Substitutions in a nanobody against an anti-sigma factor antagonist

The target is an anti-sigma factor antagonist from Chlamydiota: MGVGLRIELEEVEQRVILRIDGRIDAASAPILDRKINSLIDEQHTHLILDFTRTDYLSSAGMRVLLSAIKKLKPQKGGVVLFGASEEVLEVIRMAGFDKIFRIYSSEKEALQHQSPSK

The starting nanobody, numbered sequentially rather than by an antibody scheme: QVQLVESGGGVVQPGRSLRLSCAASGSTSNIWNMGWYRQAPGKQRELVASILAEDGSTNYADSVKGRFTISRDNSKNTMYLQMNSLKPEDTAVYYCYAFLVYTDGGTITAMEPYWGQGTQVTVSS

In silico complex, binder last:
């Protein structure tokens, strides 16, 4: 169990949302990686990540997100996130990840632009 | 590791154009995203434009959309920023940057930003 990170899975309108609470750093990034890979193994091709309570995103966390995108691209899937702080958004923009997944300000917007899984 | 060298800055009148170049050398095959940031005196550095190596998709700051165009010539490992309809508000030091992604056996092992030294663009009458 990684210190300072908790992830809850919630189904909303037939979509699975990963609710992220805490820091995504080198110590905790494996927790996010395992959750994402579990969902991919269960045939979820469209991942929705709730960054509303995400305090920090390190390069290790960005590696987890990039790896997920690379795994989902052949399946015509992707990653959507919402609620990220401006500090987290700047890290994402520098890496160019805002070009490879969609970023929304709210859960409502994210759900409006994402088809239900299956 | 990459070395980035900017060129093409200068002093121009409002309404004119400039083209910036950024030549990359070194581990250029690991470049994931490239682009331009700018910093005006007393202001924070801001993203101007970027281009993703994988598919060439671009991103622009709202203040430059329709006026600036980013492009990349992979055969020369060179990125360009065409700056049209320049305004005094575009005056800044422009920095080329590259974001590298390293892999080993398909696994991402490191991600690093690299910066050029900057080139001055001054727009004044």
């Amino acid at each position: 169990m990684g210190v300072g990170l908790r992830i809850e899975l919630e189904e909303v309108e037939q979509r699975v949302i990963l609710r992220i609470d805490g820091r995504i750093d080198a110590a905790s990034a494996p927790i996010l990686d395992r959750k994402i890979n579990s969902l991919i193994d269960e045939q979820h091709t469209h991942l929705i990540l709730d960054f509303t309570r995400t305090d920090y995103l390190s390069s290790a966390g960005m590696r987890v997100l990039l790896s997920a995108i690379k795994k989902l691209k052949p399946q015509k899937g992707g990653v959507v996130l919402f609620g990220a702080s401006e500090e987290v958004l700047e890290v994402i923009r520098m890496a160019g990840f805002d070009k490879i997944f969609r970023i929304y300000s709210s859960e409502k917007e994210a759900l409006q632009h994402q088809s239900p899984s299956k | 590791q990459v070395q980035l060298v900017e060129s093409g800055g200068g002093v121009v009148q409002p309404g004119r154009s400039l083209r910036l170049s950024c030549a990359a050398s070194g581990s250029t095959s690991n470049i994931w995203n490239m682009g331009w940031y700018r910093q005006a005196p007393g202001k924070q550095r801001e993203l101007v434009a970027s281009i993703l190596a994988e598919d060439g998709s671009t991103n622009y700051a709202d203040s430059v959309k329709g006026r600036f165009t980013i492009s990349r010539d992979n055969s020369k490992n060179t990125m360009y920023l065409q700056m049209n309809s320049l305004k005094p508000e575009d005056t800044a030091v422009y920095y080329c940057y590259a974001f590298l992604v390293y892999t080993d056996g398909g696994t991402i092992t490191a991600m690093e930003p690299y910066w050029g030294q900057g080139t001055q663009v001054t727009v004044s009458s």

All structures and binding outcomes here are computed predictions, not measurements.

1. The first trial makes Y97W and I108T in the binder's CDR3 loop, with the starting design as the baseline. Tyr97 rests against target Met94, and Ile108 against target Arg63 and Leu66. Predicted binding is probably looser than the baseline's, and the substitutions are dropped. The variant has no reliable modelled placement. Tryptophan may crowd Met94, or threonine may offer too little nonpolar surface, but the two effects cannot be separated.

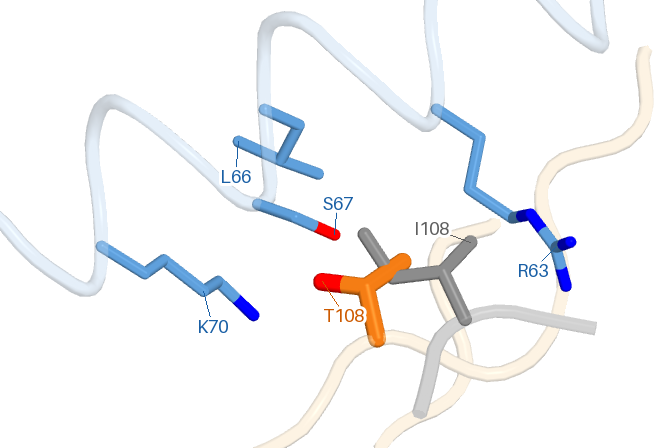
I108T beside target Arg63, Leu66, Ser67 and Lys70, with the old side chain gray, the new one orange and target residues blue. Here and below, any dashes link polar atoms that lie close in one sampled model; only those that persist from model to model count as bonds in the text.

2. Next come N59F and Y97H. Binder Asn59, in CDR2, hydrogen-bonds to target Asp98 and touches target Lys99, while binder Tyr97 meets target Met94. The pair is predicted to make a much poorer binder than the baseline. How it would sit on the target is unresolved. Phenylalanine cannot replace asparagine's side-chain hydrogen bond, and histidine is smaller and more polar than tyrosine, so either could contribute.

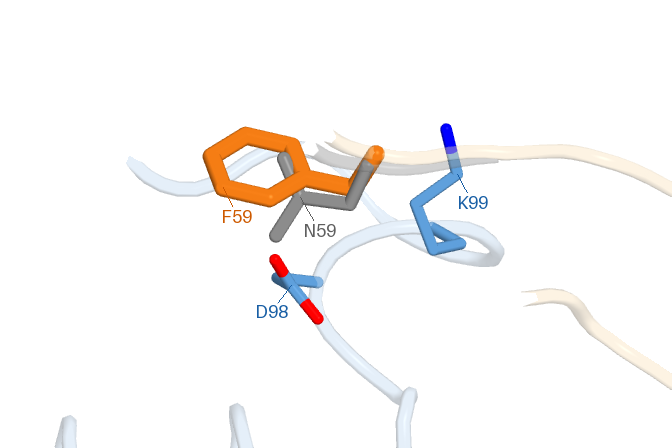
N59F near target Asp98 and Lys99, with the variant laid onto the earlier design's pose.

3. F99E puts a charge in place of binder Phe99, a CDR3 ring lying against target Ala95. The computed interface is likely worse than the baseline's. No dependable contacts emerge, but a carboxylate would presumably shed water on this nonpolar patch without gaining a partner in return.

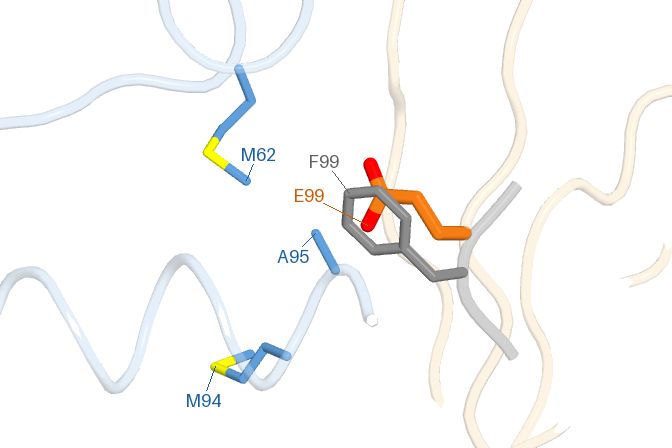
F99E with target Met62, Met94 and Ala95.

4. Y97P changes only the binder tyrosine that leans on target Met94. This variant is expected to bind far more weakly than the baseline. Its bound arrangement is uncertain. Proline removes the aromatic ring and the backbone NH, so it may both uncover the methionine and distort the binder's strand.

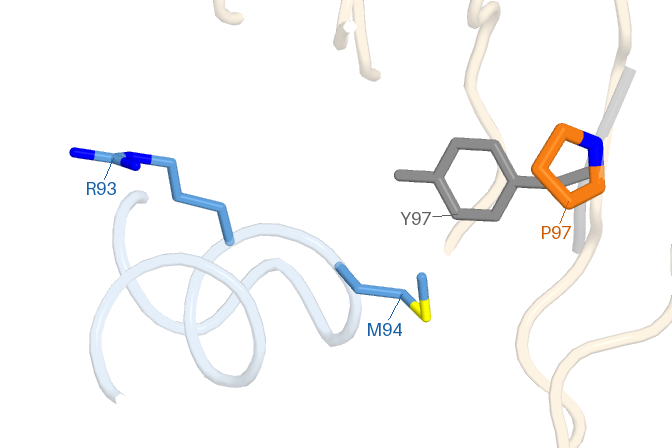
Y97P near target Arg93 and Met94, superimposed on the earlier design's pose.

5. This trial combines L52S and M111Q. Binder Leu52, in CDR2, only grazes target Gly96, Lys99 and Ile100, whereas binder Met111, in CDR3, nestles against target Met62, Arg63 and Phe97. The modelled interface is plausibly less stable, so the starting design remains the baseline. The variant cannot be placed with confidence. Both substitutions exchange a hydrophobic side chain for a polar one, which may weaken packing at either site.

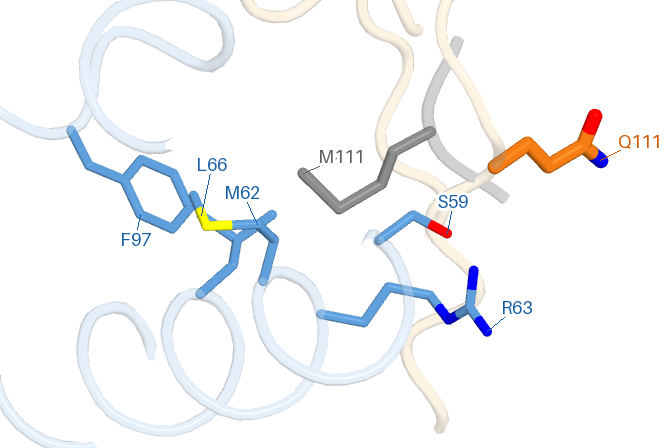
M111Q among target Ser59, Met62, Arg63, Leu66 and Phe97.

6. M111F substitutes a ring for that same binder methionine beside target Met62, Arg63 and Phe97. Predicted binding is probably tighter, and the variant becomes the baseline. Phe111 keeps those neighbours and also reaches target Leu66 and Ala95. Elsewhere, binder Tyr37 and Phe99 gain contact with target Met94, and binder Leu52 with target Lys99. The salt bridge from binder Glu54 to target Lys73 disappears, as does the backbone hydrogen bond between binder Thr109 and target Arg63. A flat, rigid ring seems to fill this hydrophobic site well enough to outweigh those losses.

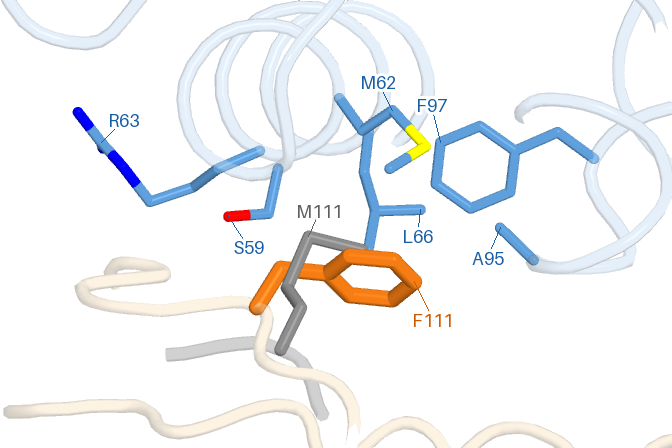
M111F among target Ser59, Met62, Arg63, Leu66, Ala95 and Phe97.

7. T58Q and F111W are made together. Binder Thr58 has a backbone hydrogen bond with target Lys99, and binder Phe111 occupies the site just described. The prediction is a far poorer binder than the baseline. No trustworthy pose shows why. Tryptophan may be too bulky for the site, though the substitution at binder position 58 could also matter.

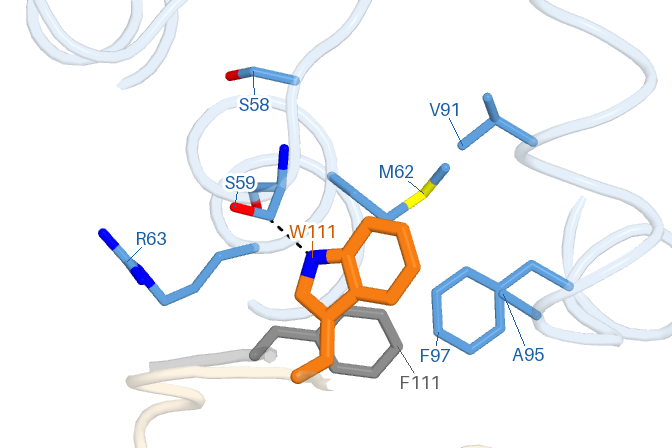
F111W with nearby target residues, including Met62, Arg63, Val91, Ala95 and Phe97.

8. L52Q is paired with A110G. Binder Leu52 now lies against target Lys99, and binder Ala110 just brushes target Arg63. The computed interface is likely much worse than the baseline's. Its geometry is unresolved. Glutamine may suit the hydrocarbon stem of the lysine less well than leucine does, and glycine may loosen CDR3 next to binder Phe111.

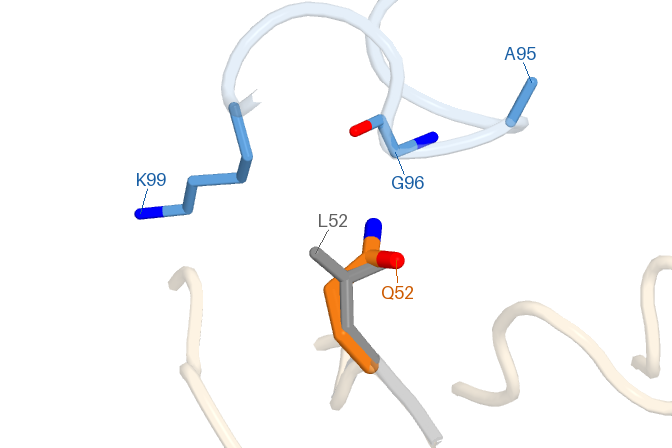
L52Q near target Ala95, Gly96 and Lys99, overlaid on the earlier design's pose.

9. F111I and E112N alter neighbouring binder residues. Phe111 contacts target Met62, Arg63, Leu66, Ala95 and Phe97, while Glu112 has no lasting contact with the target. This variant is predicted to be a weaker binder than the baseline. Ile111 retains Met62, Arg63 and Phe97 and adds packing and a backbone hydrogen bond with target Ser59, but misses Leu66 and Ala95. Binder Asn33 gains a hydrogen bond to the backbone of target Ala95, and binder Asn59 loses its bond to target Asp98. Isoleucine's shorter reach is a plausible cause, although removing the charge at 112 may contribute.

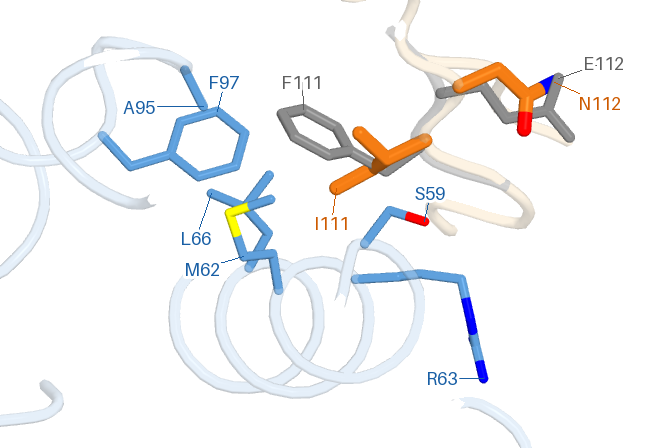
F111I and E112N with target Ser59, Met62, Arg63, Leu66, Ala95 and Phe97.

10. F99V replaces the binder ring that, in this baseline, spans target Met62, Met94 and Ala95. The modelled interface is plausibly less stable. Valine only skims Met94 and Ala95, and binder Phe111 loses contact with target Leu66. Taken with F99E, this suggests that binder position 99 needs size as well as nonpolar character.

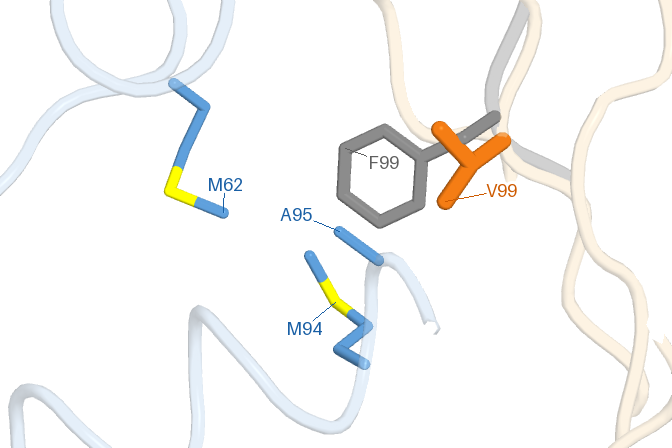
F99V with target Met62, Met94 and Ala95.

11. W32Y exchanges one aromatic residue for another in CDR1. Binder Trp32 sits against target Leu66, Phe97 and Ile100 and hydrogen-bonds to the backbone of target Ala95. Predicted binding is probably far looser than the baseline's. There is no reliable structure to inspect, but tyrosine may be unable to cover the same surface while placing its hydrogen-bond donor where the indole NH lies.

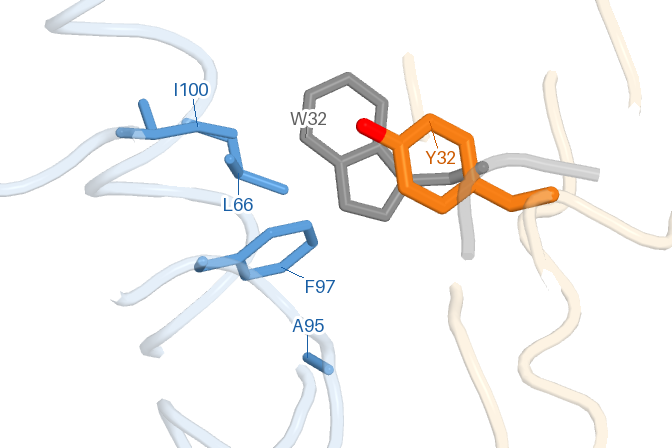
W32Y beside target Leu66, Ala95, Phe97 and Ile100.

12. This trial makes A110Q and F111L. Binder Ala110 has only glancing contact with target Arg63, while binder Phe111 touches target Met62, Arg63, Leu66, Ala95 and Phe97. The pair is expected to give a much poorer binder than the baseline. The variant's placement is uncertain. Loss of the ring is a reasonable suspect, but this trial alone cannot assign the effect.

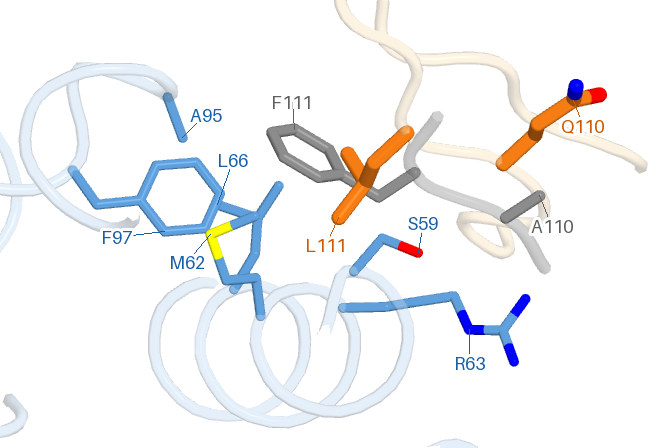
F111L and A110Q with target Ser59, Met62, Arg63, Leu66, Ala95 and Phe97.

13. F111L is now made alone, replacing the same ring with binder Ala110 left in place. The computed interface is likely worse than that of the baseline, which still carries only M111F. Leu111 touches target Ser59, Met62 and Arg63 but not Leu66, Ala95 or Phe97. Binder Glu54 regains its salt bridge with target Lys73 and binder Ile108 reaches target Ser67, while binder Tyr37 leaves target Met94. Like isoleucine, leucine appears to fill the site incompletely despite being hydrophobic.

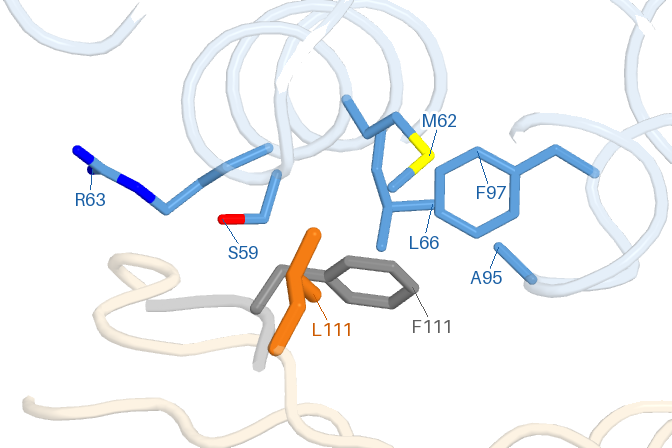
F111L among target Ser59, Met62, Arg63, Leu66, Ala95 and Phe97.

14. N33V is combined with A110Q. Binder Asn33, in CDR1, hydrogen-bonds to the backbone of target Met94 and touches target Ala95, and binder Ala110 grazes target Arg63. This variant is predicted to be a far stronger binder and becomes the baseline. Val33 keeps the Ala95 contact without the hydrogen bond, and Gln110 still only grazes Arg63, so the contacts do not explain the gain. Valine may be easier to bury than asparagine, but neither substitution is tested alone and neither can take the credit.

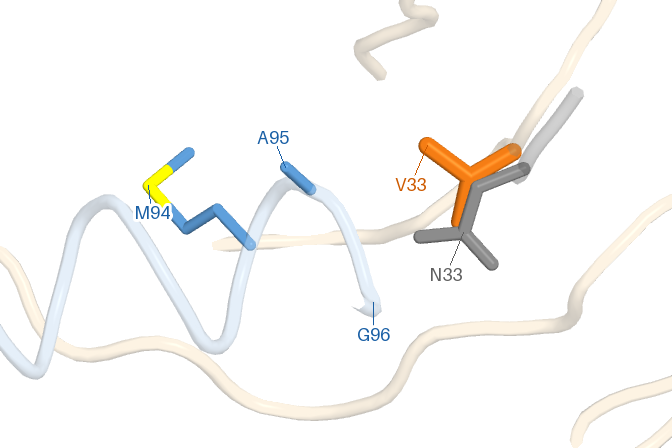
N33V beside target Met94, Ala95 and Gly96.

15. F111L is applied to the new baseline. Here binder Phe111 contacts target Met62, Arg63, Leu66, Ala95 and Phe97 and has a backbone hydrogen bond with target Ser59. The modelled interface is plausibly far less stable, and phenylalanine stays. Leu111 touches Ser59, Met62, Arg63 and Phe97 but loses Leu66, Ala95 and the hydrogen bond. New contacts from binder Asn59 to target Lys99 and from binder Val101 to target Leu66 apparently do not compensate. Again, the ring's reach seems to matter.

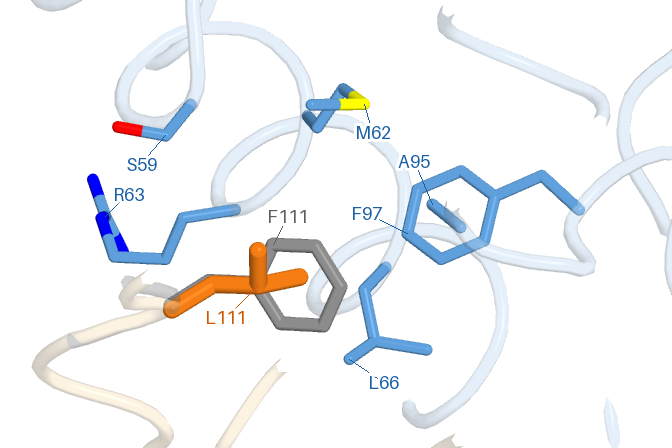
F111L with target Ser59, Met62, Arg63, Leu66, Ala95 and Phe97.

The best design overall carries N33V, A110Q and M111F, has a confidently modelled interface, and is predicted to bind far better than the start: QVQLVESGGGVVQPGRSLRLSCAASGSTSNIWVMGWYRQAPGKQRELVASILAEDGSTNYADSVKGRFTISRDNSKNTMYLQMNSLKPEDTAVYYCYAFLVYTDGGTITQFEPYWGQGTQVTVSS

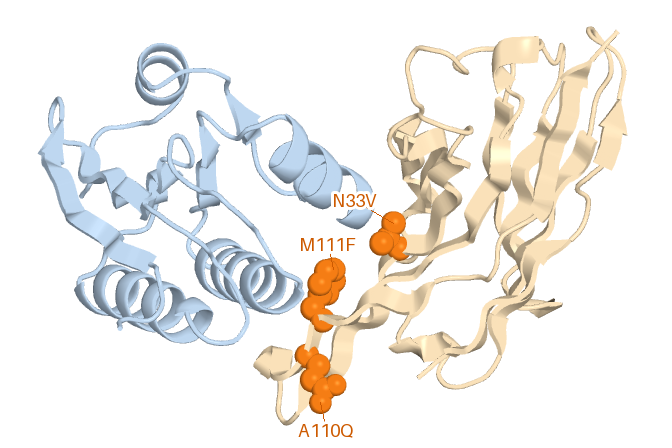
The whole final complex, with the target pale blue, the binder pale orange and the side chains that differ from the start as orange spheres.

The predictions favor a binder that covers the target's hydrophobic surface at Met62, Leu66, Met94, Ala95 and Phe97 with well-fitted aromatic side chains. Single substitutions support tryptophan at binder position 32 and phenylalanine at 99 and 111, with Phe111 reaching target Leu66 and Ala95. Binder Tyr97 against target Met94 is also preferred, although only proline is tested there alone. Binder Val33 and Gln110 are favored as a pair.

Around this core, binder Ile108 lies along the target helix from Arg63 to Lys70, binder Leu52 meets target Gly96 and Lys99, and binder Asn59 and the Thr58 backbone hydrogen-bond to target Asp98 and Lys99, respectively. The case for keeping these is less direct, since each is changed only alongside another residue. The predictions argue against charge or a small side chain at binder position 99, proline at 97, tyrosine at 32 and an aliphatic side chain at 111. Glutamine and tryptophan at 111 also fare poorly, though only paired trials test them.